The surface that this antibody Fv covered on the Planctomycetaceae phosphocarrier protein FPr centred on a short helix with exposed phenylalanine and methionine side chains, bordered by loops and by strands bearing charged residues. All structures and changes in binding described here were computed, and none was measured at the bench.

Target: MSPIAHMSGTALISRPVKLNLAQGLHIRACSRVVALVGGFDGQMRIRYGNRSADASSMFDLMQLAALPGADLVLEGQGDGAEAVLDALERFFSQTSESAE

Starting design: VH: EVKLQESGPSLVKPSQTLSLTCSVTGDSITPDPASWIRQFPGNRLEYMGFVADAYLKLYNPSLKSRISITRDTSKNQYYLDLNSVTTEDTAVYYCANLANGYWGQGTTVTVSS VL: DIELTQSPATLSVTPGNSVSISCRASQSLVRSSGNSYLFWYQQKSHESPRLLIKYASELASGIPSRFSGSGSGTDFTLSINSVETEDLAVYFCQQQYRALVTFGGGTKLEIK

Folding the sequences together gives this model.
Amino acid sequence: MSPIAHMSGTALISRPVKLNLAQGLHIRACSRVVALVGGFDGQMRIRYGNRSADASSMFDLMQLAALPGADLVLEGQGDGAEAVLDALERFFSQTSESAE
Amino acid sequence: EVKLQESGPSLVKPSQTLSLTCSVTGDSITPDPASWIRQFPGNRLEYMGFVADAYLKLYNPSLKSRISITRDTSKNQYYLDLNSVTTEDTAVYYCANLANGYWGQGTTVTVSS
Amino acid sequence: DIELTQSPATLSVTPGNSVSISCRASQSLVRSSGNSYLFWYQQKSHESPRLLIKYASELASGIPSRFSGSGSGTDFTLSINSVETEDLAVYFCQQQYRALVTFGGGTKLEIK
């Protein structure tokens, strides 16, 4: 059963993820999230408990102050949301914000 | 609901370090991030910086060589250090949770010989 | 830095009349979500700022409905319908589009 709350093409997609980055959602990690969202034409949000961030907003992301191991919920809506959610989920599964 | 309270000296001599404390109380499961903002005579507001932890900090570039913001999670306190102050640093200093629009009462600091 | 230019610097009004305060941003404050990251504060003498309007047009909790915000992108307006004597204050716009927060220079509302 899909967690979709809206009509096709406008459906909200929700994915729980764990923040595995060893230093949490630090400033370079926030910058990477903004870059991964890029010019996505739709809604992309990250929730941490009662806090919520527009994933394209550096200010919002920093205010999450998410610690290593945080349980996050990714929320996406719009064409191409699945690809962005995939990229974010992959990024948060890493232990460092750069695999370089 | 988050409550914020600034404390520290009201008078600091030029060239010294201004040190202020922001005490945060509330029902958050993590330390709420706090920003420092100051307001000069004549009402101009200046964002000074933000700290959440050792790896998540932002300082206003105009203050970067002089400012340090740190925290003590066990006391739920944030500390502002501003080095090498001049009379132009005379202001009301606020700590705030800007995500929710909560501000402390502010503390007036005068820099004078 | 994103500059916010407020106008007018001072505004004088008779109670019961309406006023508008302008804030112009040096660049667009709208995100792909549709939200404009522009906020309005009220500051009465000897008090800390009080949040009035979020995201350009959303009334903050506990704020009287005579306050409203409008605009998107670069041009924003705070409106006070039927001004009351208690509205004597300085009003600031603030942006959270960038991580480095900036404020407008303020507009002083005086009551005749």
């Amino acid at each position: 059963m899909s967690p979709i709350a809206h009509m096709s093409g406008t459906a909200l997609i929700s994915r729980p993820v764990k923040l595995n980055l060893a230093q949490g959602l630090h400033i370079r990690a926030c910058s990477r999230v903004v870059a991964l969202v890029g010019g996505f034409d739709g809604q992309m949000r990250i929730r941490y408990g009662n806090r919520s961030a527009d994933a394209s907003s550096m200010f919002d992301l920093m205010q999450l102050a998410a610690l290593p191991g945080a349980d996050l919920v990714l929320e996406g809506q719009g064409d191409g949301a699945e690809a962005v959610l995939d990229a974010l989920e992959r990024f948060f599964s890493q232990t460092s914000e750069s695999a370089e | 609901e988050v409550k914020l309270q600034e404390s520290g000296p009201s008078l600091v001599k030029p060239s010294q370090t201004l040190s202020l404390t922001c005490s945060v109380t509330g029902d958050s499961i993590t330390p709420d991030p706090a920003s420092w903002i100051r307001q000069f005579p004549g009402n101009r507001l200046e964002y000074m910086g933000f700290v959440a932890d050792a790896y998540l900090k932002l300082y206003n570039p105009s203050l970067k060589s002089r400012i340090s913001i740190t925290r003590d999670t066990s006391k739920n306190q944030y500390y502002l250090d501003l080095n090498s102050v001049t009379t132009e640093d005379t202001a009301v200093y606020y700590c705030a949770n800007l995500a929710n629009g909560y501000w402390g009462q502010g503390t007036t600091v005068t820099v004078s010989s | 830095d994103i500059e916010l230019t407020q106008s007018p610097a001072t505004l004088s009004v008779t109670p019961g009349n309406s006023v508008s305060i302008s804030c112009r941003a040096s660049q667009s404050l709208v995100r792909s979500s549709g939200n404009s990251y522009l906020f309005w504060y009220q500051q009465k003498s000897h008090e800390s700022p009080r949040l009035l309007i979020k995201y350009a047009s959303e009334l903050a909790s506990g704020i009287p409905s005579r306050f409203s915000g409008s605009g998107s992108g670069t041009d924003f307006t705070l409106s006070i319908n039927s001004v009351e004597t208690e509205d004597l204050a300085v009003y600031f716009c603030q942006q959270q589009y960038r991580a480095l927060v900036t404020f407008g220079g303020g507009t002083k509302l005086e009551i005749k």

The prefixes H: and L: mark the binder's heavy and light chains, and target residues have no prefix. Numbering is sequential along each chain.

The first mutant had threonine in place of H:Ser28, isoleucine in place of H:Phe50 and proline in place of H:Leu58. The serine had hydrogen-bonded to Arg51, while the other two, in CDR-H2, had touched Met62, the phenylalanine also reaching Gln63. Against the starting design, predicted affinity fell. No reliable pose emerged, and the loss could not be assigned to any one mutation.

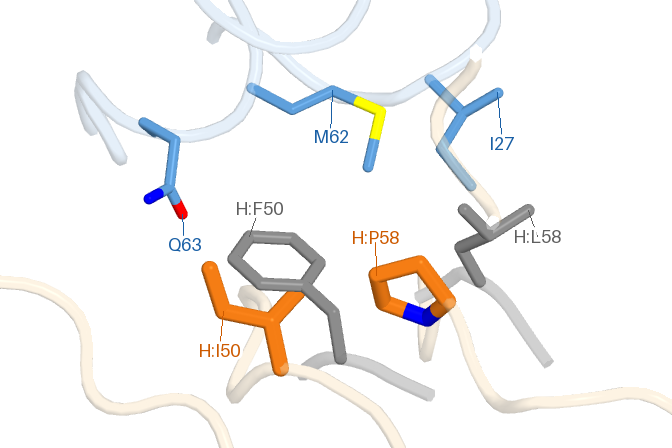
Isoleucine in place of H:Phe50 and proline in place of H:Leu58 near Ile27, Met62 and Gln63, with old side chains gray, new ones orange and target residues blue. In every panel, a dashed line is a polar contact in that particular model; the text follows the consensus of the predictions, so the two can differ.

Next came tryptophan in place of H:Leu58, the neighbour of Met62. The model indicated a weaker interface and left the pose uncertain. The bulky indole may not have fitted where leucine did.

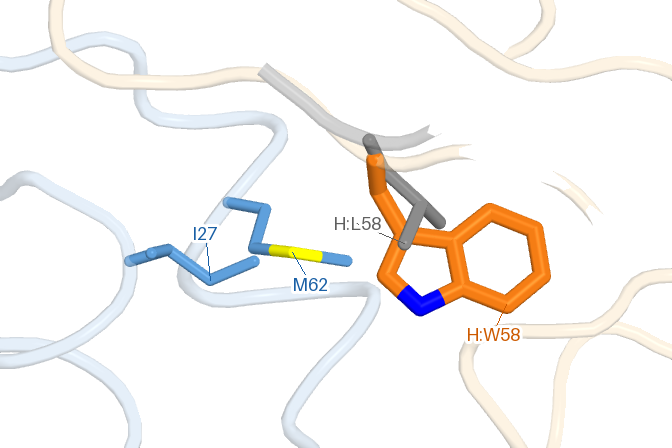
Tryptophan in place of H:Leu58, near Ile27 and Met62.

Another mutant combined phenylalanine in place of H:Tyr55, glycine in place of L:Ala99 and leucine in place of L:Val101. The old residues had touched Gln23, Met58 and Phe59, respectively. The prediction was unfavorable, with no dependable structure to explain why.

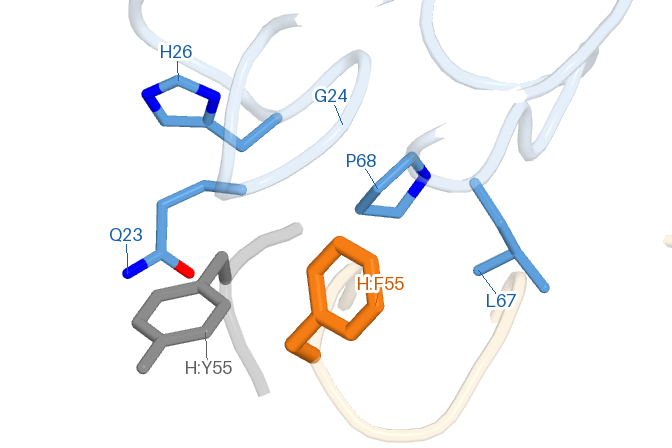
Phenylalanine in place of H:Tyr55, near Gln23, His26 and Leu67.

Isoleucine in place of H:Leu56 came with methionine in place of L:Ser33 and phenylalanine in place of L:Tyr37. The leucine had contacted His26, Ile27 and Met62. Both light-chain residues had hydrogen-bonded to Asp54, and the tyrosine also to Asp60. Predicted affinity stayed near baseline, and the starting design was retained. Isoleucine lay against Leu25 and Ala65 through Leu67, methionine against Gly42, and phenylalanine against Asp54 and Ser57. New packing, including some on Phe59, may have offset the lost hydrogen bonds.

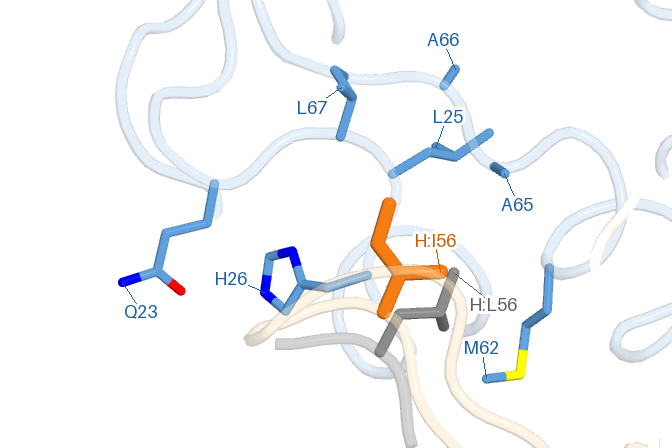
Isoleucine in place of H:Leu56, among Leu25, His26, Met62, Ala65 and Leu67.

Arginine in place of L:Gln96 changed a CDR-L3 residue resting against Phe59. The modelled interface strengthened, making this the best design so far. Arginine kept that contact, and H:Leu98 joined it. Arginine's long chain and flat guanidinium group can both lie against an aromatic ring, which may explain the gain.

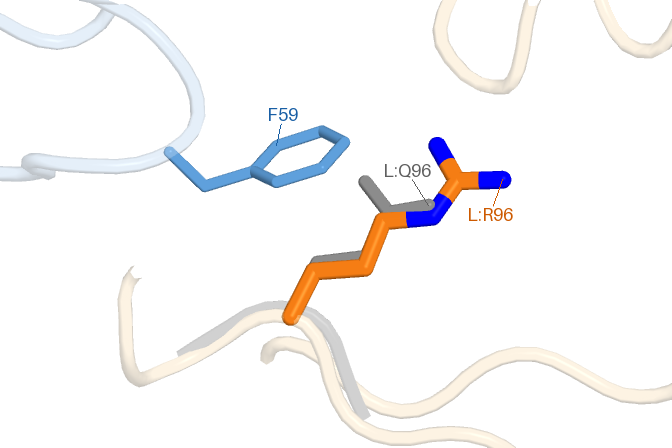
Arginine in place of L:Gln96, beside Phe59.

On that background, phenylalanine in place of L:Val101 altered another Phe59 contact. The prediction was strongly unfavorable, and the binder could not be placed with confidence. A second ring probably overcrowded the space around Phe59.

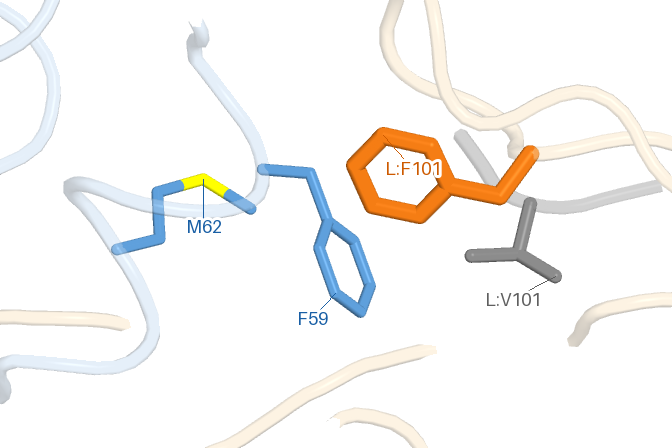
Phenylalanine in place of L:Val101, near Phe59 and Met62.

Leucine in place of H:Lys57 changed a CDR-H2 residue that only grazed Ile27. Expected affinity was about the same, and the mutation was not kept. Leucine made equally little contact, suggesting that this side chain lay largely outside the interface.

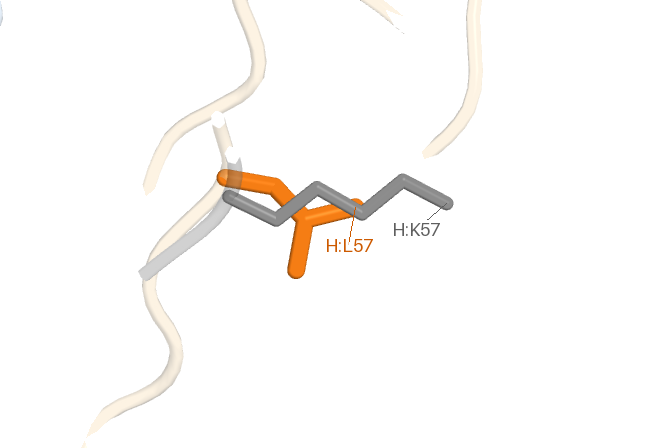
Leucine in place of H:Lys57, with no target residue near enough to show.

Leucine in place of L:Arg31 replaced a CDR-L1 residue that had touched Ser56 and hydrogen-bonded to its backbone. The model indicated a much stronger interface, and the mutation was carried forward. Leucine covered Ser56 and Ser57, and H:Asp53 reached Leu67, although hydrogen bonds from H:Thr30 to Arg51 and from L:Tyr37 to Asp54 disappeared. Compact nonpolar packing apparently suited this spot better than a flexible, charged side chain.

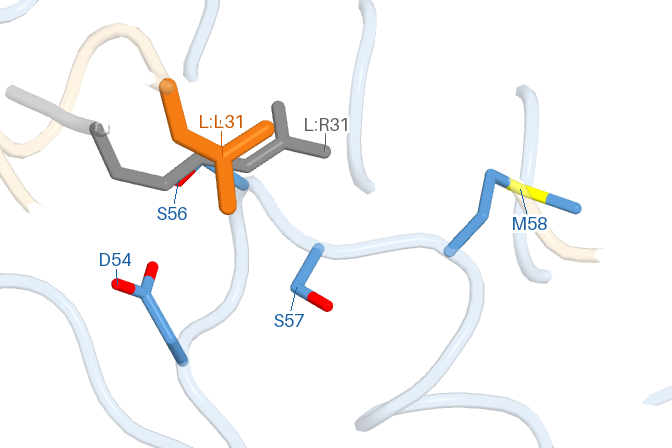
Leucine in place of L:Arg31, near Asp54, Ser56, Ser57 and Met58.

Leucine in place of L:Tyr37 removed a ring that lay against Ser57 and Asp60 and a hydroxyl bonded to Asp60. The computed effect was strongly unfavorable. Leucine scarcely reached Ser57, and a new bond from L:Tyr55 to Asp60 evidently did not compensate. Since phenylalanine had been tolerated here in an earlier combination, the ring's reach may have mattered more than its hydroxyl.

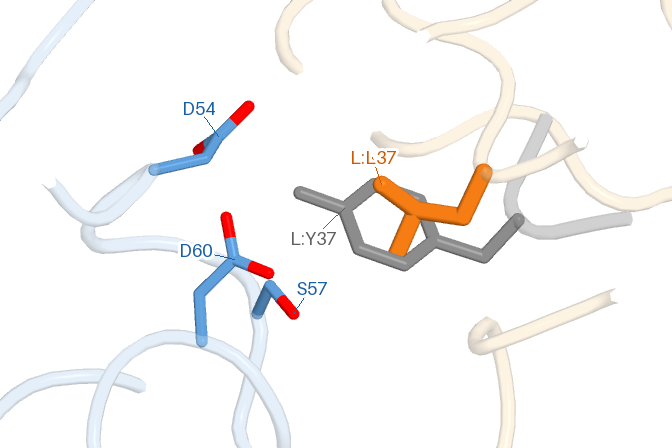
Leucine in place of L:Tyr37, near Asp54, Ser57 and Asp60.

Asparagine in place of H:Pro31 changed a CDR-H1 residue with a backbone hydrogen bond to Arg51. Relative to the best design so far, predicted affinity dropped. That bond survived, but H:Asp32 lost its salt bridge to Arg51 and H:Ala99 left Gln63. Proline's rigidity may have held the neighbouring aspartate in position.

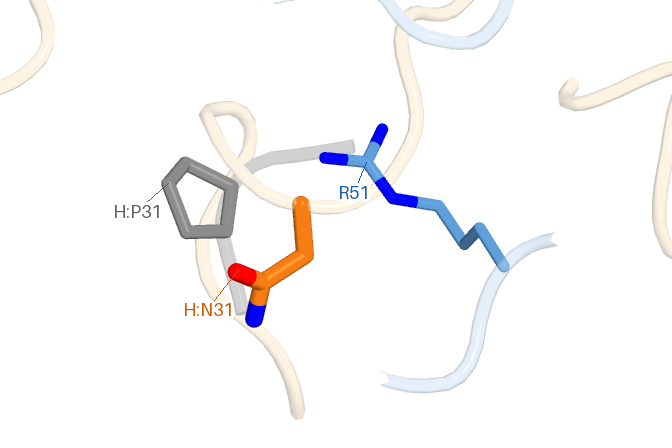
Asparagine in place of H:Pro31, beside Arg51.

Glutamine in place of L:Arg96 restored the original residue at this Phe59 contact. The modelled interface weakened greatly, so arginine stayed. Glutamine still touched Phe59, so contacts alone did not explain the difference, though it was consistent with a cation–π attraction between arginine and the ring.

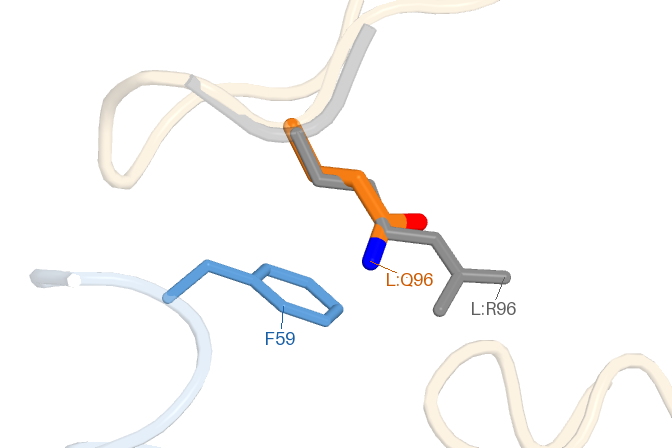
Glutamine in place of L:Arg96, beside Phe59.

Arginine in place of H:Leu98 put a charge at the CDR-H3 contact with Phe59. The prediction was unfavorable. Arginine found no stable partner, and contacts elsewhere with Leu67 and Gln63 were lost. This position seemed to need nonpolar packing, a reminder that two positions facing one ring can prefer different chemistry.

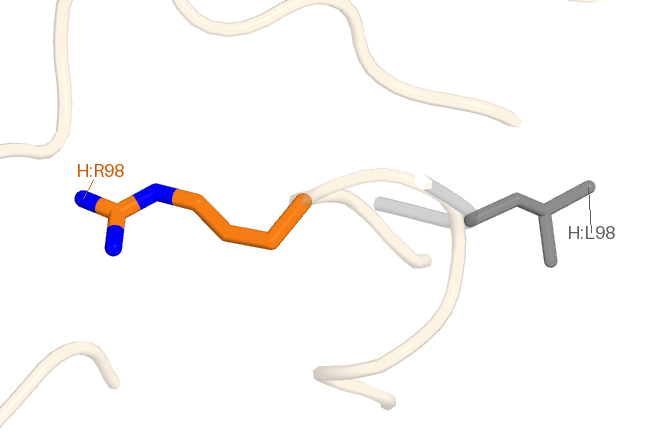
Arginine in place of H:Leu98, with the old binder overlaid on the new pose and no target residue near enough to show.

Alanine in place of L:Leu31 shortened the side chain covering Ser56 and Ser57. Predicted affinity fell far below that of the best design so far. Alanine only brushed Asp54 and Ser56, while H:Pro33 and H:Ala99 lost touch with Gln63. Being nonpolar was apparently insufficient without leucine's length.

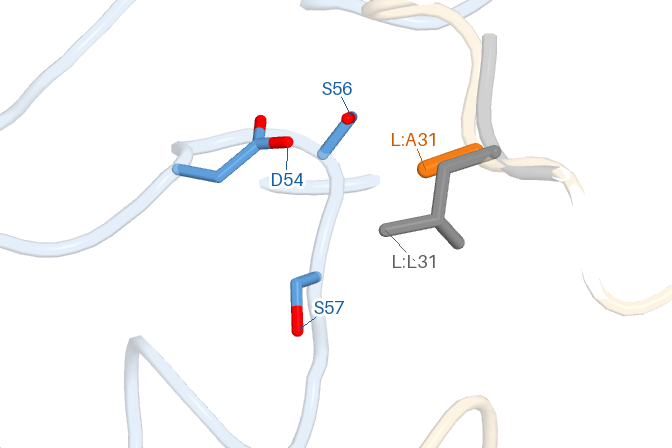
Alanine in place of L:Leu31, near Asp54, Ser56 and Ser57.

Threonine in place of H:Pro33 came with asparagine in place of both H:Asp53 and L:Arg98. The proline had touched Gln63 and Ala65, the aspartate had touched Leu67, and the arginine had skimmed Phe59. The model indicated a stronger interface, and all three mutations were kept. Threonine hydrogen-bonded to Gln63, the asparagines preserved their predecessors' contacts, and H:Tyr55 reached Leu67, while H:Pro31 lost its bond to Arg51. The new hydrogen bond may have helped, but none of the three mutations was tested alone.

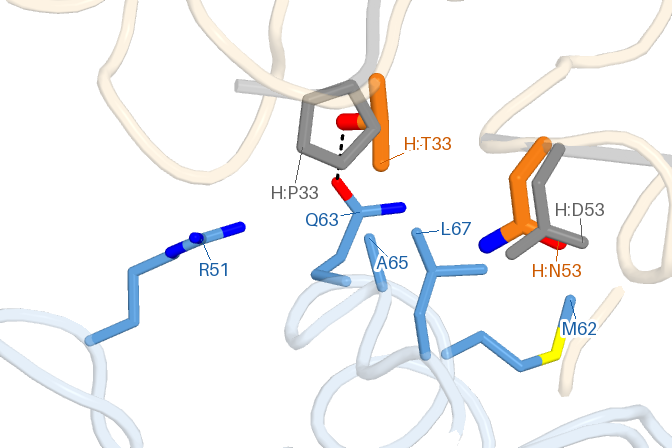
Threonine in place of H:Pro33 and asparagine in place of H:Asp53, near Gln63, Ala65 and Leu67.

The next mutant had serine in place of H:Asp32, threonine in place of H:Phe50 and alanine in place of L:Val101. The old residues had supplied the Arg51 salt bridge and contacts with Met62 and Phe59, respectively. The computed effect was unfavorable. Serine still touched Arg51 and bonded to the Gln63 backbone, threonine retained Met62, and alanine made no lasting contact. Lost charge pairing, reduced packing or both could have been responsible.

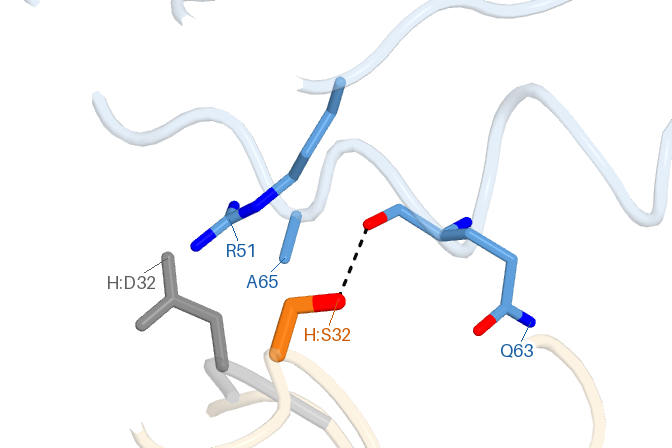
Serine in place of H:Asp32, near Arg51, Gln63 and Ala65.

Isoleucine in place of H:Thr33 came with asparagine in place of both H:Leu98 and L:Leu31. The threonine had bonded to Gln63, H:Leu98 had touched Phe59, and L:Leu31 had covered Ser56 and Ser57. Against the best design so far, expected affinity declined. Isoleucine touched Gln63 and Ala65 without a hydrogen bond, H:Asn98 hardly reached Phe59, and L:Asn31 bonded to Asp54 and Ser56. New hydrogen bonds, here and elsewhere, apparently did not repay what was lost, though the individual effects could not be separated.

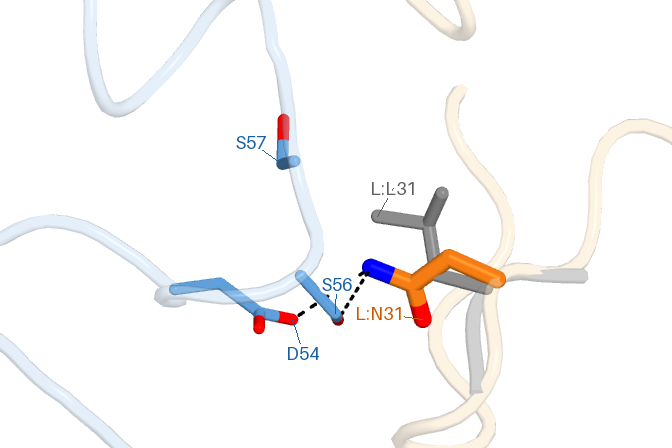
Asparagine in place of L:Leu31, near Asp54, Ser56 and Ser57.

The best design overall carried H:Thr33, H:Asn53, L:Leu31, L:Arg96 and L:Asn98. It was predicted to bind far better than the start, with a confidently modelled interface.

Final design: VH: EVKLQESGPSLVKPSQTLSLTCSVTGDSITPDTASWIRQFPGNRLEYMGFVANAYLKLYNPSLKSRISITRDTSKNQYYLDLNSVTTEDTAVYYCANLANGYWGQGTTVTVSS VL: DIELTQSPATLSVTPGNSVSISCRASQSLVLSSGNSYLFWYQQKSHESPRLLIKYASELASGIPSRFSGSGSGTDFTLSINSVETEDLAVYFCQQRYNALVTFGGGTKLEIK

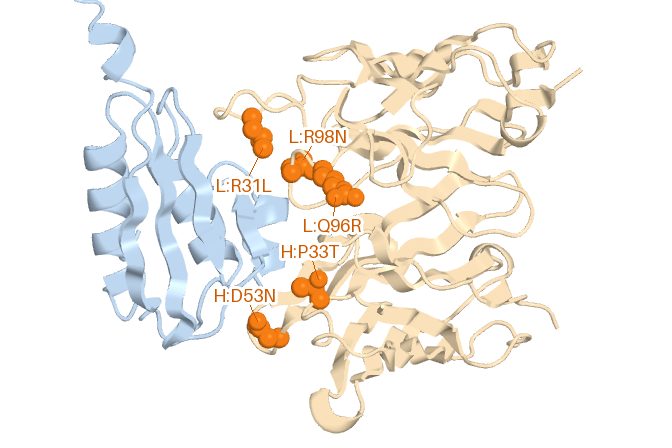
The whole final complex, with the target pale blue, the binder pale orange and side chains that differ from the start as orange spheres.

The predictions favored surrounding Phe59 with arginine at L:96, leucine at H:98 and a modestly sized valine at L:101. They also favored leucine at L:31 over Ser56 and Ser57, and an aromatic ring at L:37, where tyrosine bonded to Asp60. The gains at L:96 and L:31 had the clearest support. In the heavy chain, the preferred design covered Met62 with hydrophobic H:Phe50, H:Leu56 and H:Leu58, paired H:Asp32 with Arg51 and, on less direct evidence, benefited from a hydrogen-bonding partner for Gln63 at H:33. The predictions argued against large rings at H:58 or L:101, arginine at H:98, shorter side chains at L:31 or L:37, and giving up the proline at H:31.